# Antibody contacts on ribonuclease P protein

This site on the ribonuclease P protein component posed a problem of mixed chemistry. Acidic and basic side chains lay among prolines, leucines and exposed backbone, so an antibody Fv had to cover nonpolar surface without stranding charged groups.

Target sequence: MLPAPHRLRDAGQYRAVLRNRRSGRAGGSLLVVQMIDADASGLAHPERVGPRVGFVVSKAVGNAVVRSRTKRVLRHLVRDELPRLDPSLDIVVRANPAIAGAGTDAVRAELQRMLTKAHKRIRTDDGVPRETASAGAER

Starting design: VH: EVQLQQSGAELVKPGASVKISCKASGYTSTLDRMNWVKQSRGKSLEWIGYIILGLGTANYNQRFKGKATLTVDKSSSTAYIQLNSLTSEDSAVYYCARYSFFFGSMEAYWGQGTSVTVSS VL: DIVMTQTTSSLSASLGDRVTISCRASQDIYGYLNWYQQKPDGTVKLLLYYASSLYSGVPSRFSGSGSGTDYSLTISNLEPEDIATYYCQQRVARPYTFGGGTKLEIK

Here is the predicted structure of the unmutated complex.
């Protein structure tokens, strides 16, 4: 279960991520990740508690049972990633229909790859992509 | 790799201003936060604020609004803190600390500290 | 502001000992707690972030634990270079407040 402080709570918070021109976005066959740096976007958040994540699981993924199971799996997998996420991030994870038939390990692997790619793709006001600052890691 | 070099010790009179520099070397991300921390006699650490290096946008501890001004010179990779209207309460060591938090990694580097002494 | 309390201001221990340093927050900080080491010369280094994640290059004898409001740093097999003052800091909400520090001395 993803704790309440780490959830995007309303449509306004989702729109702030999805409509931001500086958002970083990456997707594969199972899911799409889109994120913003809330501090860099000038959003006030005196009550922010770490990164916040919202999920989009449409009817194209399946019936209500499949969608509920998909949300539960994604929440669990994102919870495992919280220590590795910048606290200033607001993130939307969108499930693609193919996720319904995927194993949890495949979903985890793609989630990790898409989080990495989306983070690198977050743009500043001057359009410069964010880059990894770790010791000489160039990609 | 990132290393931070701060400007040297300052001895100043009450009412004056001082500006401390913190120069980064090595590869950096434009969204890294340069934090500033005060350590007074009695060894308490106190967070002053940070500035986002690529944007120049600063966020302050309310206690330091009006006292401290954070700026950045992007071309030289140098961040600054200016302390205004100095009193003996401002005597402390001031640290800069650069934070990068990427997926799967955390980077944090601290400067060596700059001593500021305000004496009448 | 979130108040961080390290009730033990100083600690004495022998080489090889296992020591535990406590840090308490005035409210839930959800594991967003860093531990720092400040050497006598003033040098500050990050040891742990997110309560228990070991920073790169930090010896494995350092470990962290805790949740909610109660956190601790453990140093196993104490070595001479561990003479320092240890600070916790919450990074869940601005201002990012520090504990008062715990000075570790070796007998």
């Amino acid at each position: 279960m993803l704790p309440a402080p780490h959830r995007l709570r309303d449509a306004g918070q989702y729109r702030a991520v999805l409509r931001n021109r500086r958002s970083g976005r990456a997707g594969g066959s199972l899911l799409v990740v889109q994120m913003i740096d809330a501090d860099a976007s000038g959003l006030a958040h005196p009550e922010r508690v770490g990164p916040r994540v919202g999920f989009v699981v449409s009817k194209a993924v399946g019936n209500a049972v499949v969608r509920s199971r998909t949300k539960r799996v994604l929440r669990h997998l994102v919870r495992d990633e919280l220590p590795r996420l910048d606290p200033s991030l607001d993130i939307v994870v969108r499930a693609n229909p193919a996720i319904a038939g995927a194993g949890t390990d495949a979903v985890r692997a793609e989630l990790q790859r898409m989080l990495t790619k989306a983070h690198k793709r977050i743009r500043t006001d001057d359009g410069v992509p964010r880059e990894t600052a770790s010791a000489g890691a160039e990609r | 790799e990132v290393q931070l070099q701060q400007s040297g010790a300052e001895l100043v009179k009450p009412g004056a201003s001082v500006k401390i520099s913190c120069k980064a070397s090595g590869y950096t991300s434009t969204l890294d936060r340069m934090n500033w921390v005060k350590q007074s006699r009695g060894k308490s650490l106190e967070w002053i604020g940070y500035i986002i290096l690529g944007l120049g946008t600063a966020n302050y501890n309310q206690r330091f609004k009006g006292k401290a001004t954070l700026t950045v010179d992007k071309s030289s990779s140098t961040a600054y803190i200016q302390l205004n209207s100095l009193t003996s309460e401002d005597s402390a060591v001031y640290y800069c600390a650069r934070y990068s938090f990427f997926f799967g990694s955390m980077e944090a580097y601290w400067g060596q500290g700059t001593s500021v002494t305000v004496s009448s | 502001d979130i108040v961080m309390t390290q009730t033990t201001s100083s600690l004495s221990a022998s080489l090889g000992d296992r020591v535990t340093i406590s840090c308490r927050a005035s409210q839930d900080i959800y594991g967003y707690l860093n531990w720092y080491q400040q050497k006598p010369d003033g040098t500050v280094k990050l040891l742990l972030y997110y309560a228990s994640s070991l920073y790169s290059g930090v010896p494995s004898r350092f470990s962290g634990s805790g949740s909610g409001t109660d956190y601790s740093l453990t140093i196993s097999n104490l070595e001479p270079e561990d003479i320092a003052t240890y600070y916790c800091q919450q990074r869940v909400a601005r201002p990012y407040t520090f504990g008062g520090g715990t000075k570790l001395e070796i007998k």

All structures were computer models, and effects on binding were predicted by scoring their interfaces, not measured. Each trial was built on and compared with the template, the best design up to that point. Numbering ran sequentially along each chain. Antibody residues are marked heavy or light, and all others belong to the target.

## Light-chain contacts and the acidic patch

Trial 1 combined heavy Y to W at position 27, light Y to K at position 30 and light V to W at position 92. Heavy Y27 had no stable contact, while both light residues rested against V49. Predicted affinity decreased sharply. No reliable binding geometry emerged. Tryptophan may have crowded V49, but the edits could not be separated.

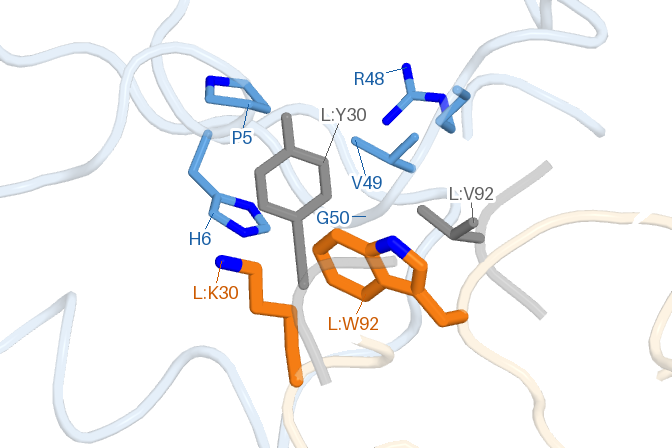
Light V to W at position 92 and Y to K at position 30 near H6 and V49, with old side chains gray, new ones orange and target residues blue. Here and below, any dashes link polar atoms that lie close in one sampled model; a bond that most other predictions lack is treated as absent in the text.

Trial 2 changed heavy Y to L at position 50 and light Y to G at position 32. The heavy tyrosine had hydrogen-bonded to D39, and the light one had lain against P51 and P87. The modelled interface deteriorated. Neither replacement kept a contact, probably because leucine has no hydroxyl for the aspartate and glycine has no ring to cover prolines.

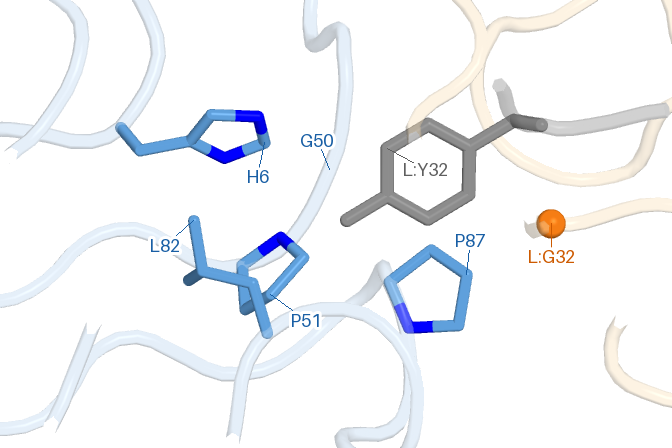
Light Y to G at position 32, with target P51, L82 and P87.

Trial 3 made two heavy edits, R to H at position 33 and I to T at position 52. The arginine had formed salt bridges with D37 and D39 and a hydrogen bond with S88, though it sat near the like-charged R130. The isoleucine had touched D39 and A40. This design came out far behind in the prediction, and its placement was uncertain. Histidine, shorter and mostly neutral, was probably a poor partner for the aspartates, and threonine offered less packing surface.

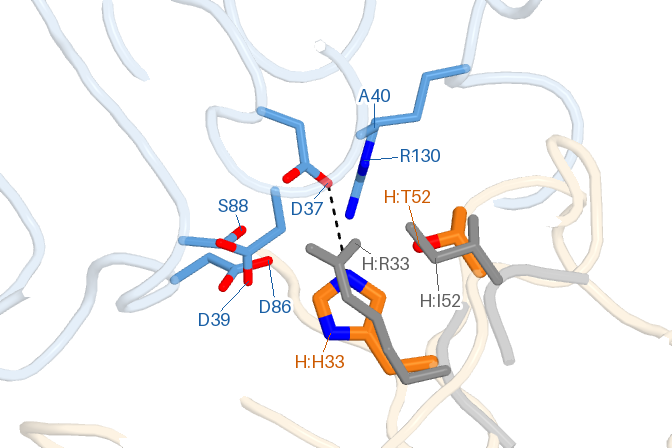
Heavy R to H at position 33 and I to T at position 52, with D37, D39, A40 and S88.

## The heavy loops and the target helices

Trial 4 altered the third heavy loop with F to D at position 102 and F to I at position 103. Heavy F102 had leaned on R130. Heavy F103 had nestled among E81, R84, L85, Q112, L115 and T116, with a backbone hydrogen bond to H119. The predicted effect was negative. The aspartate only grazed R84, the isoleucine reached just L85, L115, T116 and H119, and heavy G104 lost its backbone bond to R84. A branched side chain may have filled this pocket less fully than a ring.

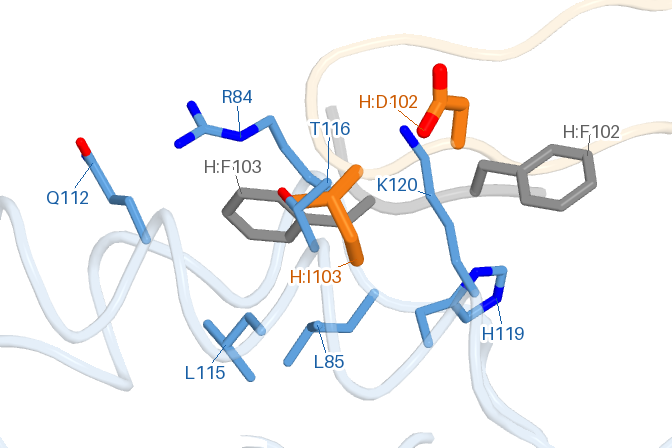
Heavy F to I at position 103 and F to D at position 102, with R84, L85, L115, T116 and H119.

Trial 5 introduced heavy L to Y at position 55 and heavy G to W at position 104. The leucine had contacted A40 and D125, and the glycine had bonded to R84 backbone to backbone. The modelled interface deteriorated severely, leaving no dependable pose. Such a close backbone approach may have left no room for tryptophan, although the tyrosine could also have interfered.

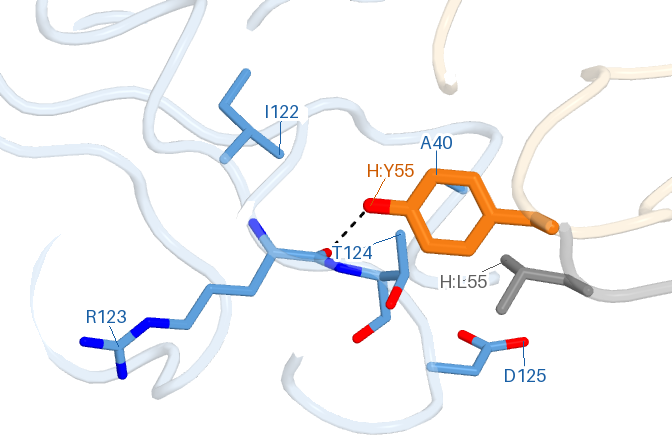
Heavy L to Y at position 55, with A40, T124 and D125.

Trial 6 enlarged two heavy residues, S to L at position 29 and L to F at position 31. The serine had brushed R130, and the leucine had packed against T124 and R130. Predicted affinity decreased. The new leucine skimmed S134 and the phenylalanine added A40 and I122, but heavy L55 left D125 and heavy G104 lost its bond to R84. The extra bulk may have disturbed neighbouring loops.

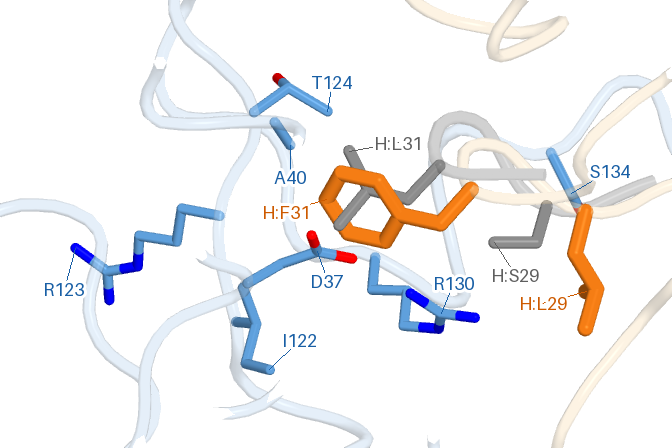
Heavy L to F at position 31 and S to L at position 29, with A40, I122, T124 and R130.

## The proline-rich surface

Trial 7 replaced three tyrosines: heavy Y to F at position 27, light Y to D at position 32 and light Y to K at position 50. The first had no lasting contact, the second covered P51 and P87, and the third covered P83. The predicted effect was strongly negative. The antibody could not be placed with confidence, plausibly because charged groups now faced prolines that could not compensate for their loss of water.

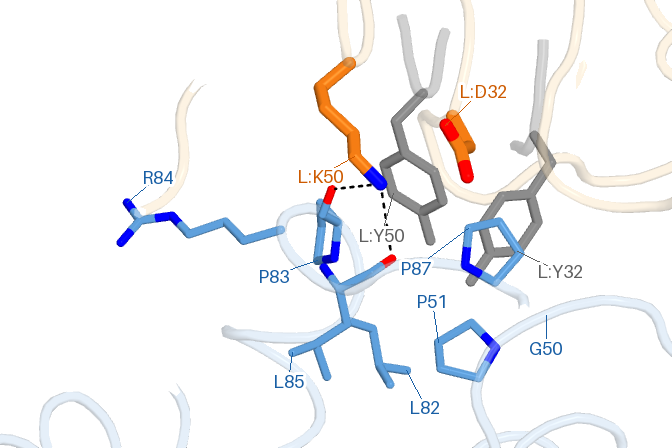
Light Y to D at position 32 and Y to K at position 50, with P51, P83 and P87.

Trial 8 paired heavy M to F at position 106 with light R to I at position 91. Neither old residue had engaged the target steadily. Predicted affinity increased, and both edits entered the template. The phenylalanine remained out of contact and the isoleucine only brushed P87, but heavy L31 gained I122 and light Y32 gained L85. The benefit may have been indirect, through better support of the loops.

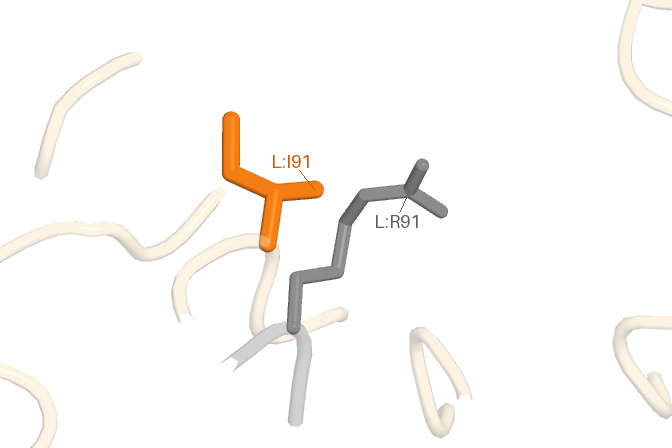
Light R to I at position 91, with no target residue close enough to draw.

Trial 9 comprised heavy G to A at position 104, light Y to N at position 30 and light I to L at position 91. The glycine had bonded to the R84 backbone, the tyrosine had covered P3, H6 and V49, and the isoleucine had grazed P87. The design came out behind in the prediction. Alanine kept the bond and packed against R84, leucine still grazed P87, and asparagine made only glancing contacts with H6, L82 and P83. These contacts did not single out a cause.

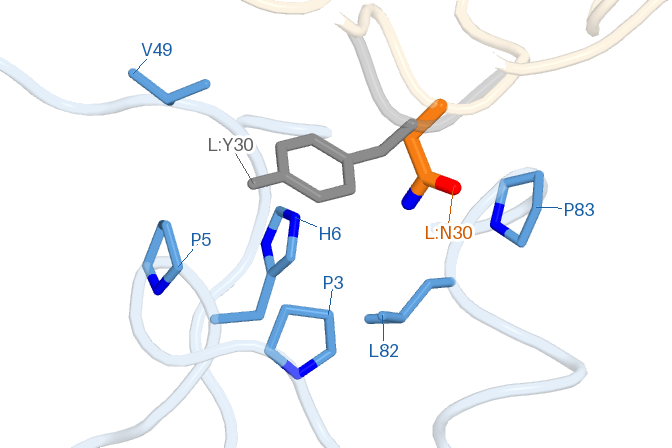
Light Y to N at position 30, with P3, H6 and V49.

## The aspartates and R123

Trial 10 changed heavy D to N at position 32 and heavy R to G at position 33. The aspartate had lightly touched R130, while the arginine had engaged D37, D39 and S88. Predicted affinity decreased steeply, and no trustworthy pose remained. As in trial 3, the likely cause was removal of the positive charge facing the aspartates.

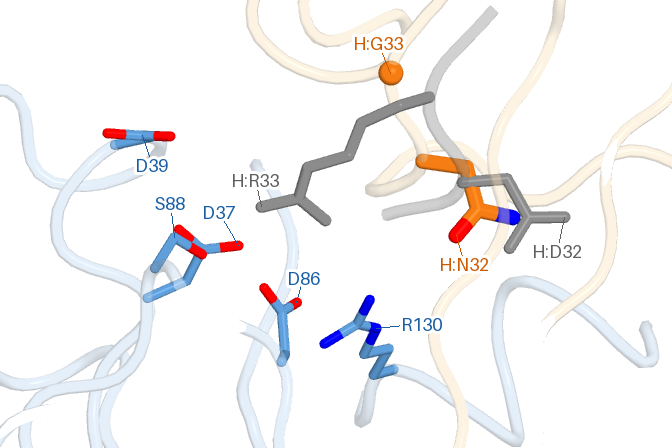
Heavy R to G at position 33 and D to N at position 32, with D37, D39, S88 and R130.

Trial 11 brought heavy I to F at position 52 together with light R to K at position 94. The isoleucine had rested on D39 and A40, and the arginine had formed a salt bridge with D39. The modelled interface improved, and this design became the template. Lysine preserved the bridge and phenylalanine extended to D37. Heavy R33 lost its bridge to D39, but heavy Y50 and heavy N59 packed against that residue, and the heavy T30 backbone bonded to T124. Closer packing around D39 may have helped.

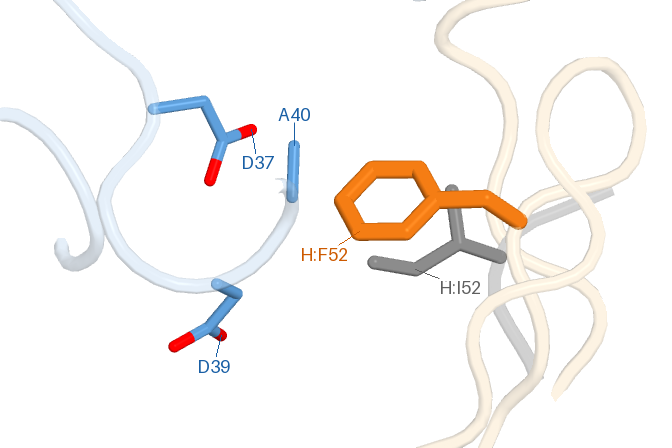
Heavy I to F at position 52, with D37, D39 and A40.

Trial 12 combined heavy F to I at position 101, light V to L at position 92 and light K to T at position 94. The phenylalanine had covered D86 and P87, the valine had touched V49 and bonded to the G50 backbone, and the lysine had paired with D39. This design fell far behind in the prediction. Isoleucine retained only D86, leucine touched R48 and V49 without the G50 bond, and threonine lost contact. Heavy Y50 and heavy N59 also stopped packing against D39, suggesting that the lysine had helped organize this patch.

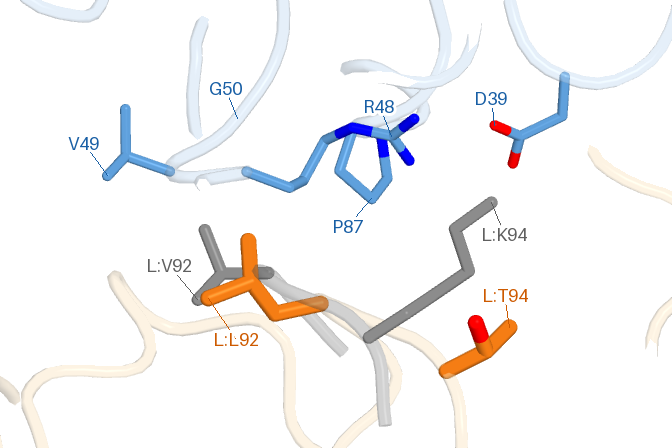
Light V to L at position 92 and K to T at position 94, with D39, R48, V49 and G50.

Trial 13 made three heavy edits: T to I at position 30, R to K at position 33 and F to Y at position 102. The threonine had hydrogen-bonded to T124, the arginine had by now paired with D37 and D86 and bonded to S88, and the phenylalanine had skimmed R84 and H119. The predicted effect was positive, and all three were carried forward. Lysine kept the arginine's partners, while isoleucine and tyrosine both packed against R123. Covering that arginine's hydrocarbon stem may have outweighed the lost T124 bonds.

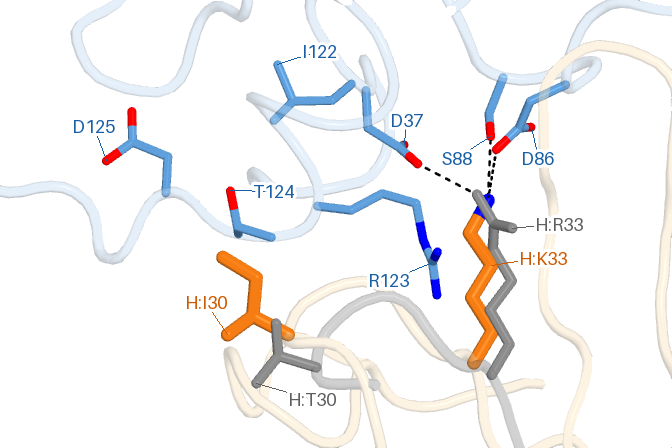
Heavy R to K at position 33 and T to I at position 30, with D37, D86, S88 and R123.

Trial 14 changed heavy F to Y at position 101 and heavy Y to D at position 102. The old rings had covered D86 and P87, and R123, respectively. Predicted affinity decreased. The new tyrosine kept both contacts, but the aspartate found no partner and heavy F103 lost Q112. Together with trial 4, this suggested that position 102 preferred a ring to an acid, even near arginines.

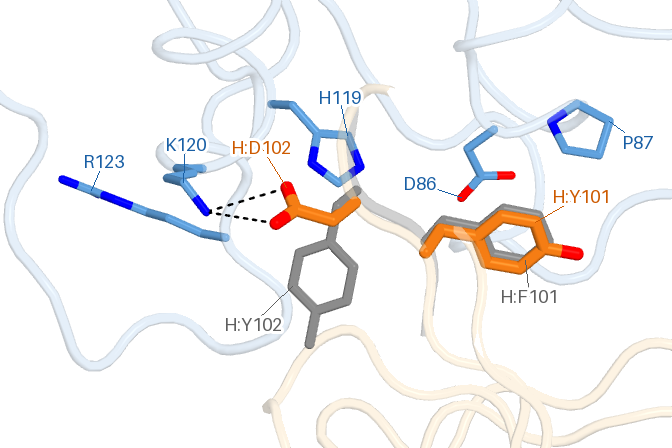
Heavy F to Y at position 101 and Y to D at position 102, with D86, P87 and R123.

## The first loop of each chain

Trial 15 made two light edits, Y to P at position 30 and Y to F at position 32. Light Y30 had touched P3, H6 and V49. Light Y32 had covered P51, P83, L85 and P87 and hydrogen-bonded to the L85 backbone. Predicted affinity was essentially unchanged, and the template stayed. Proline only brushed H6 and P83, but phenylalanine covered P51, L82, P83 and P87, while light Y50 took over the L85 bond. The ring at position 32 seemed to matter more than its hydroxyl.

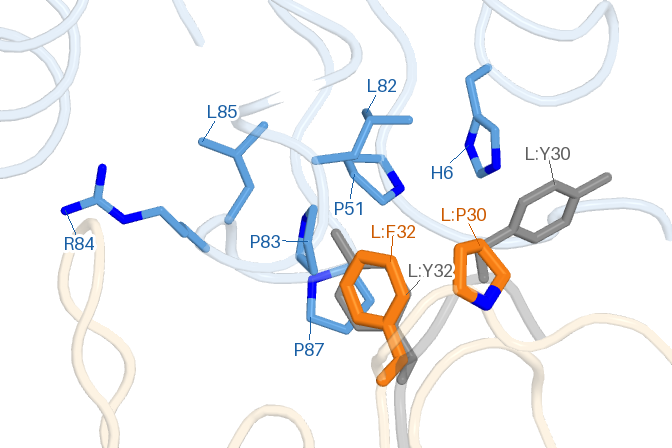
Light Y to F at position 32 and Y to P at position 30, with H6, P51, P83 and P87.

Trial 16 paired heavy S to Y at position 29 with light Y to V at position 32. The serine had touched R123 and bonded to its backbone, and the tyrosine had spanned P51, P83, L85 and P87. The modelled interface deteriorated. The new tyrosine lay against R130 instead, and valine reached only P83. Lost proline coverage and lost hydrogen bonds were both plausible causes.

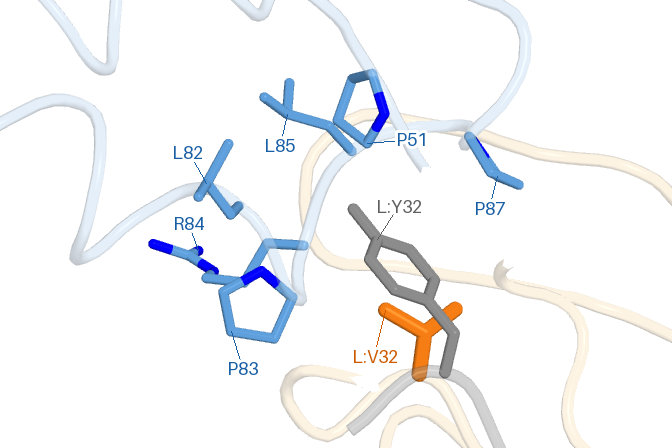
Light Y to V at position 32, with P51, P83, L85 and P87.

Trial 17 combined heavy I to P at position 30, heavy K to L at position 33 and light V to L at position 92. The isoleucine had touched R123, the lysine had engaged D37, D86 and S88, and the valine had contacted V49 and the G50 backbone. The predicted effect was strongly negative. The light leucine kept its predecessor's partners, but both heavy replacements lost contact, the pose shifted, and heavy T57 left A40 and S41. The missing charge at position 33 was again a likely contributor.

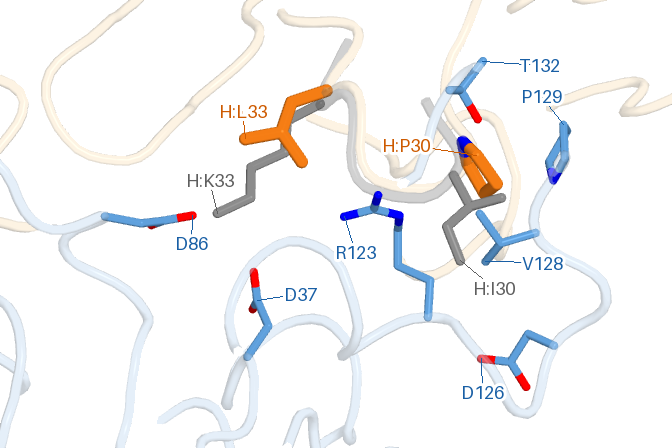
Heavy I to P at position 30 and K to L at position 33, with D37, D86 and R123.

## The whole interface

The best design came from trial 13 and carried the edits of trials 8, 11 and 13. It came out far ahead of the start in the prediction, with a confidently modelled interface.

Final design: VH: EVQLQQSGAELVKPGASVKISCKASGYTSILDKMNWVKQSRGKSLEWIGYIFLGLGTANYNQRFKGKATLTVDKSSSTAYIQLNSLTSEDSAVYYCARYSFYFGSFEAYWGQGTSVTVSS VL: DIVMTQTTSSLSASLGDRVTISCRASQDIYGYLNWYQQKPDGTVKLLLYYASSLYSGVPSRFSGSGSGTDYSLTISNLEPEDIATYYCQQIVAKPYTFGGGTKLEIK

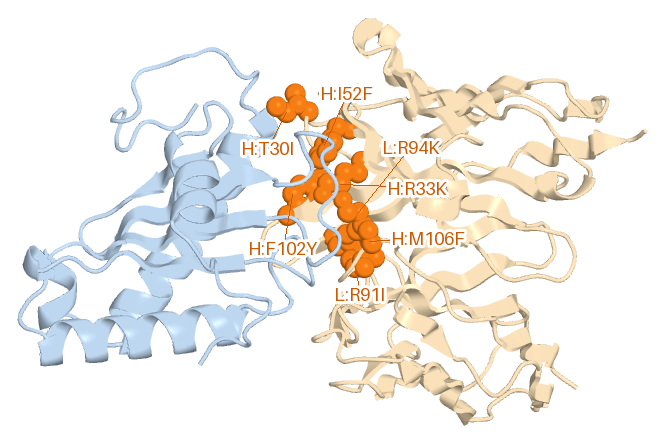
The final complex, with the target pale blue, the antibody pale orange and side chains that differ from the start as orange spheres.

## What the target wanted

The predictions favored positive charges at heavy 33, facing D37 and D86, and at light 94, facing D39. Lysine served at both. They favored aromatic rings at light 32 over the prolines, heavy 52 beside the aspartates, heavy 101 over D86 and P87, and heavy 103 in the pocket around L85 and L115. Heavy I30 and heavy Y102 supplied packing against R123, and heavy Y50 a hydrogen bond to D39. Nonpolar residues at heavy 106 and light 91 appeared useful despite little direct contact.

The predictions favored keeping heavy G104 and light V92 small where the backbones met. Changes to avoid were neutralizing heavy 33 or light 94, removing the ring at light 32, placing aspartate at heavy 102, and enlarging heavy S29. Because every trial combined edits, these preferences were inferences, best supported where the pattern recurred, as at heavy 33 and light 32.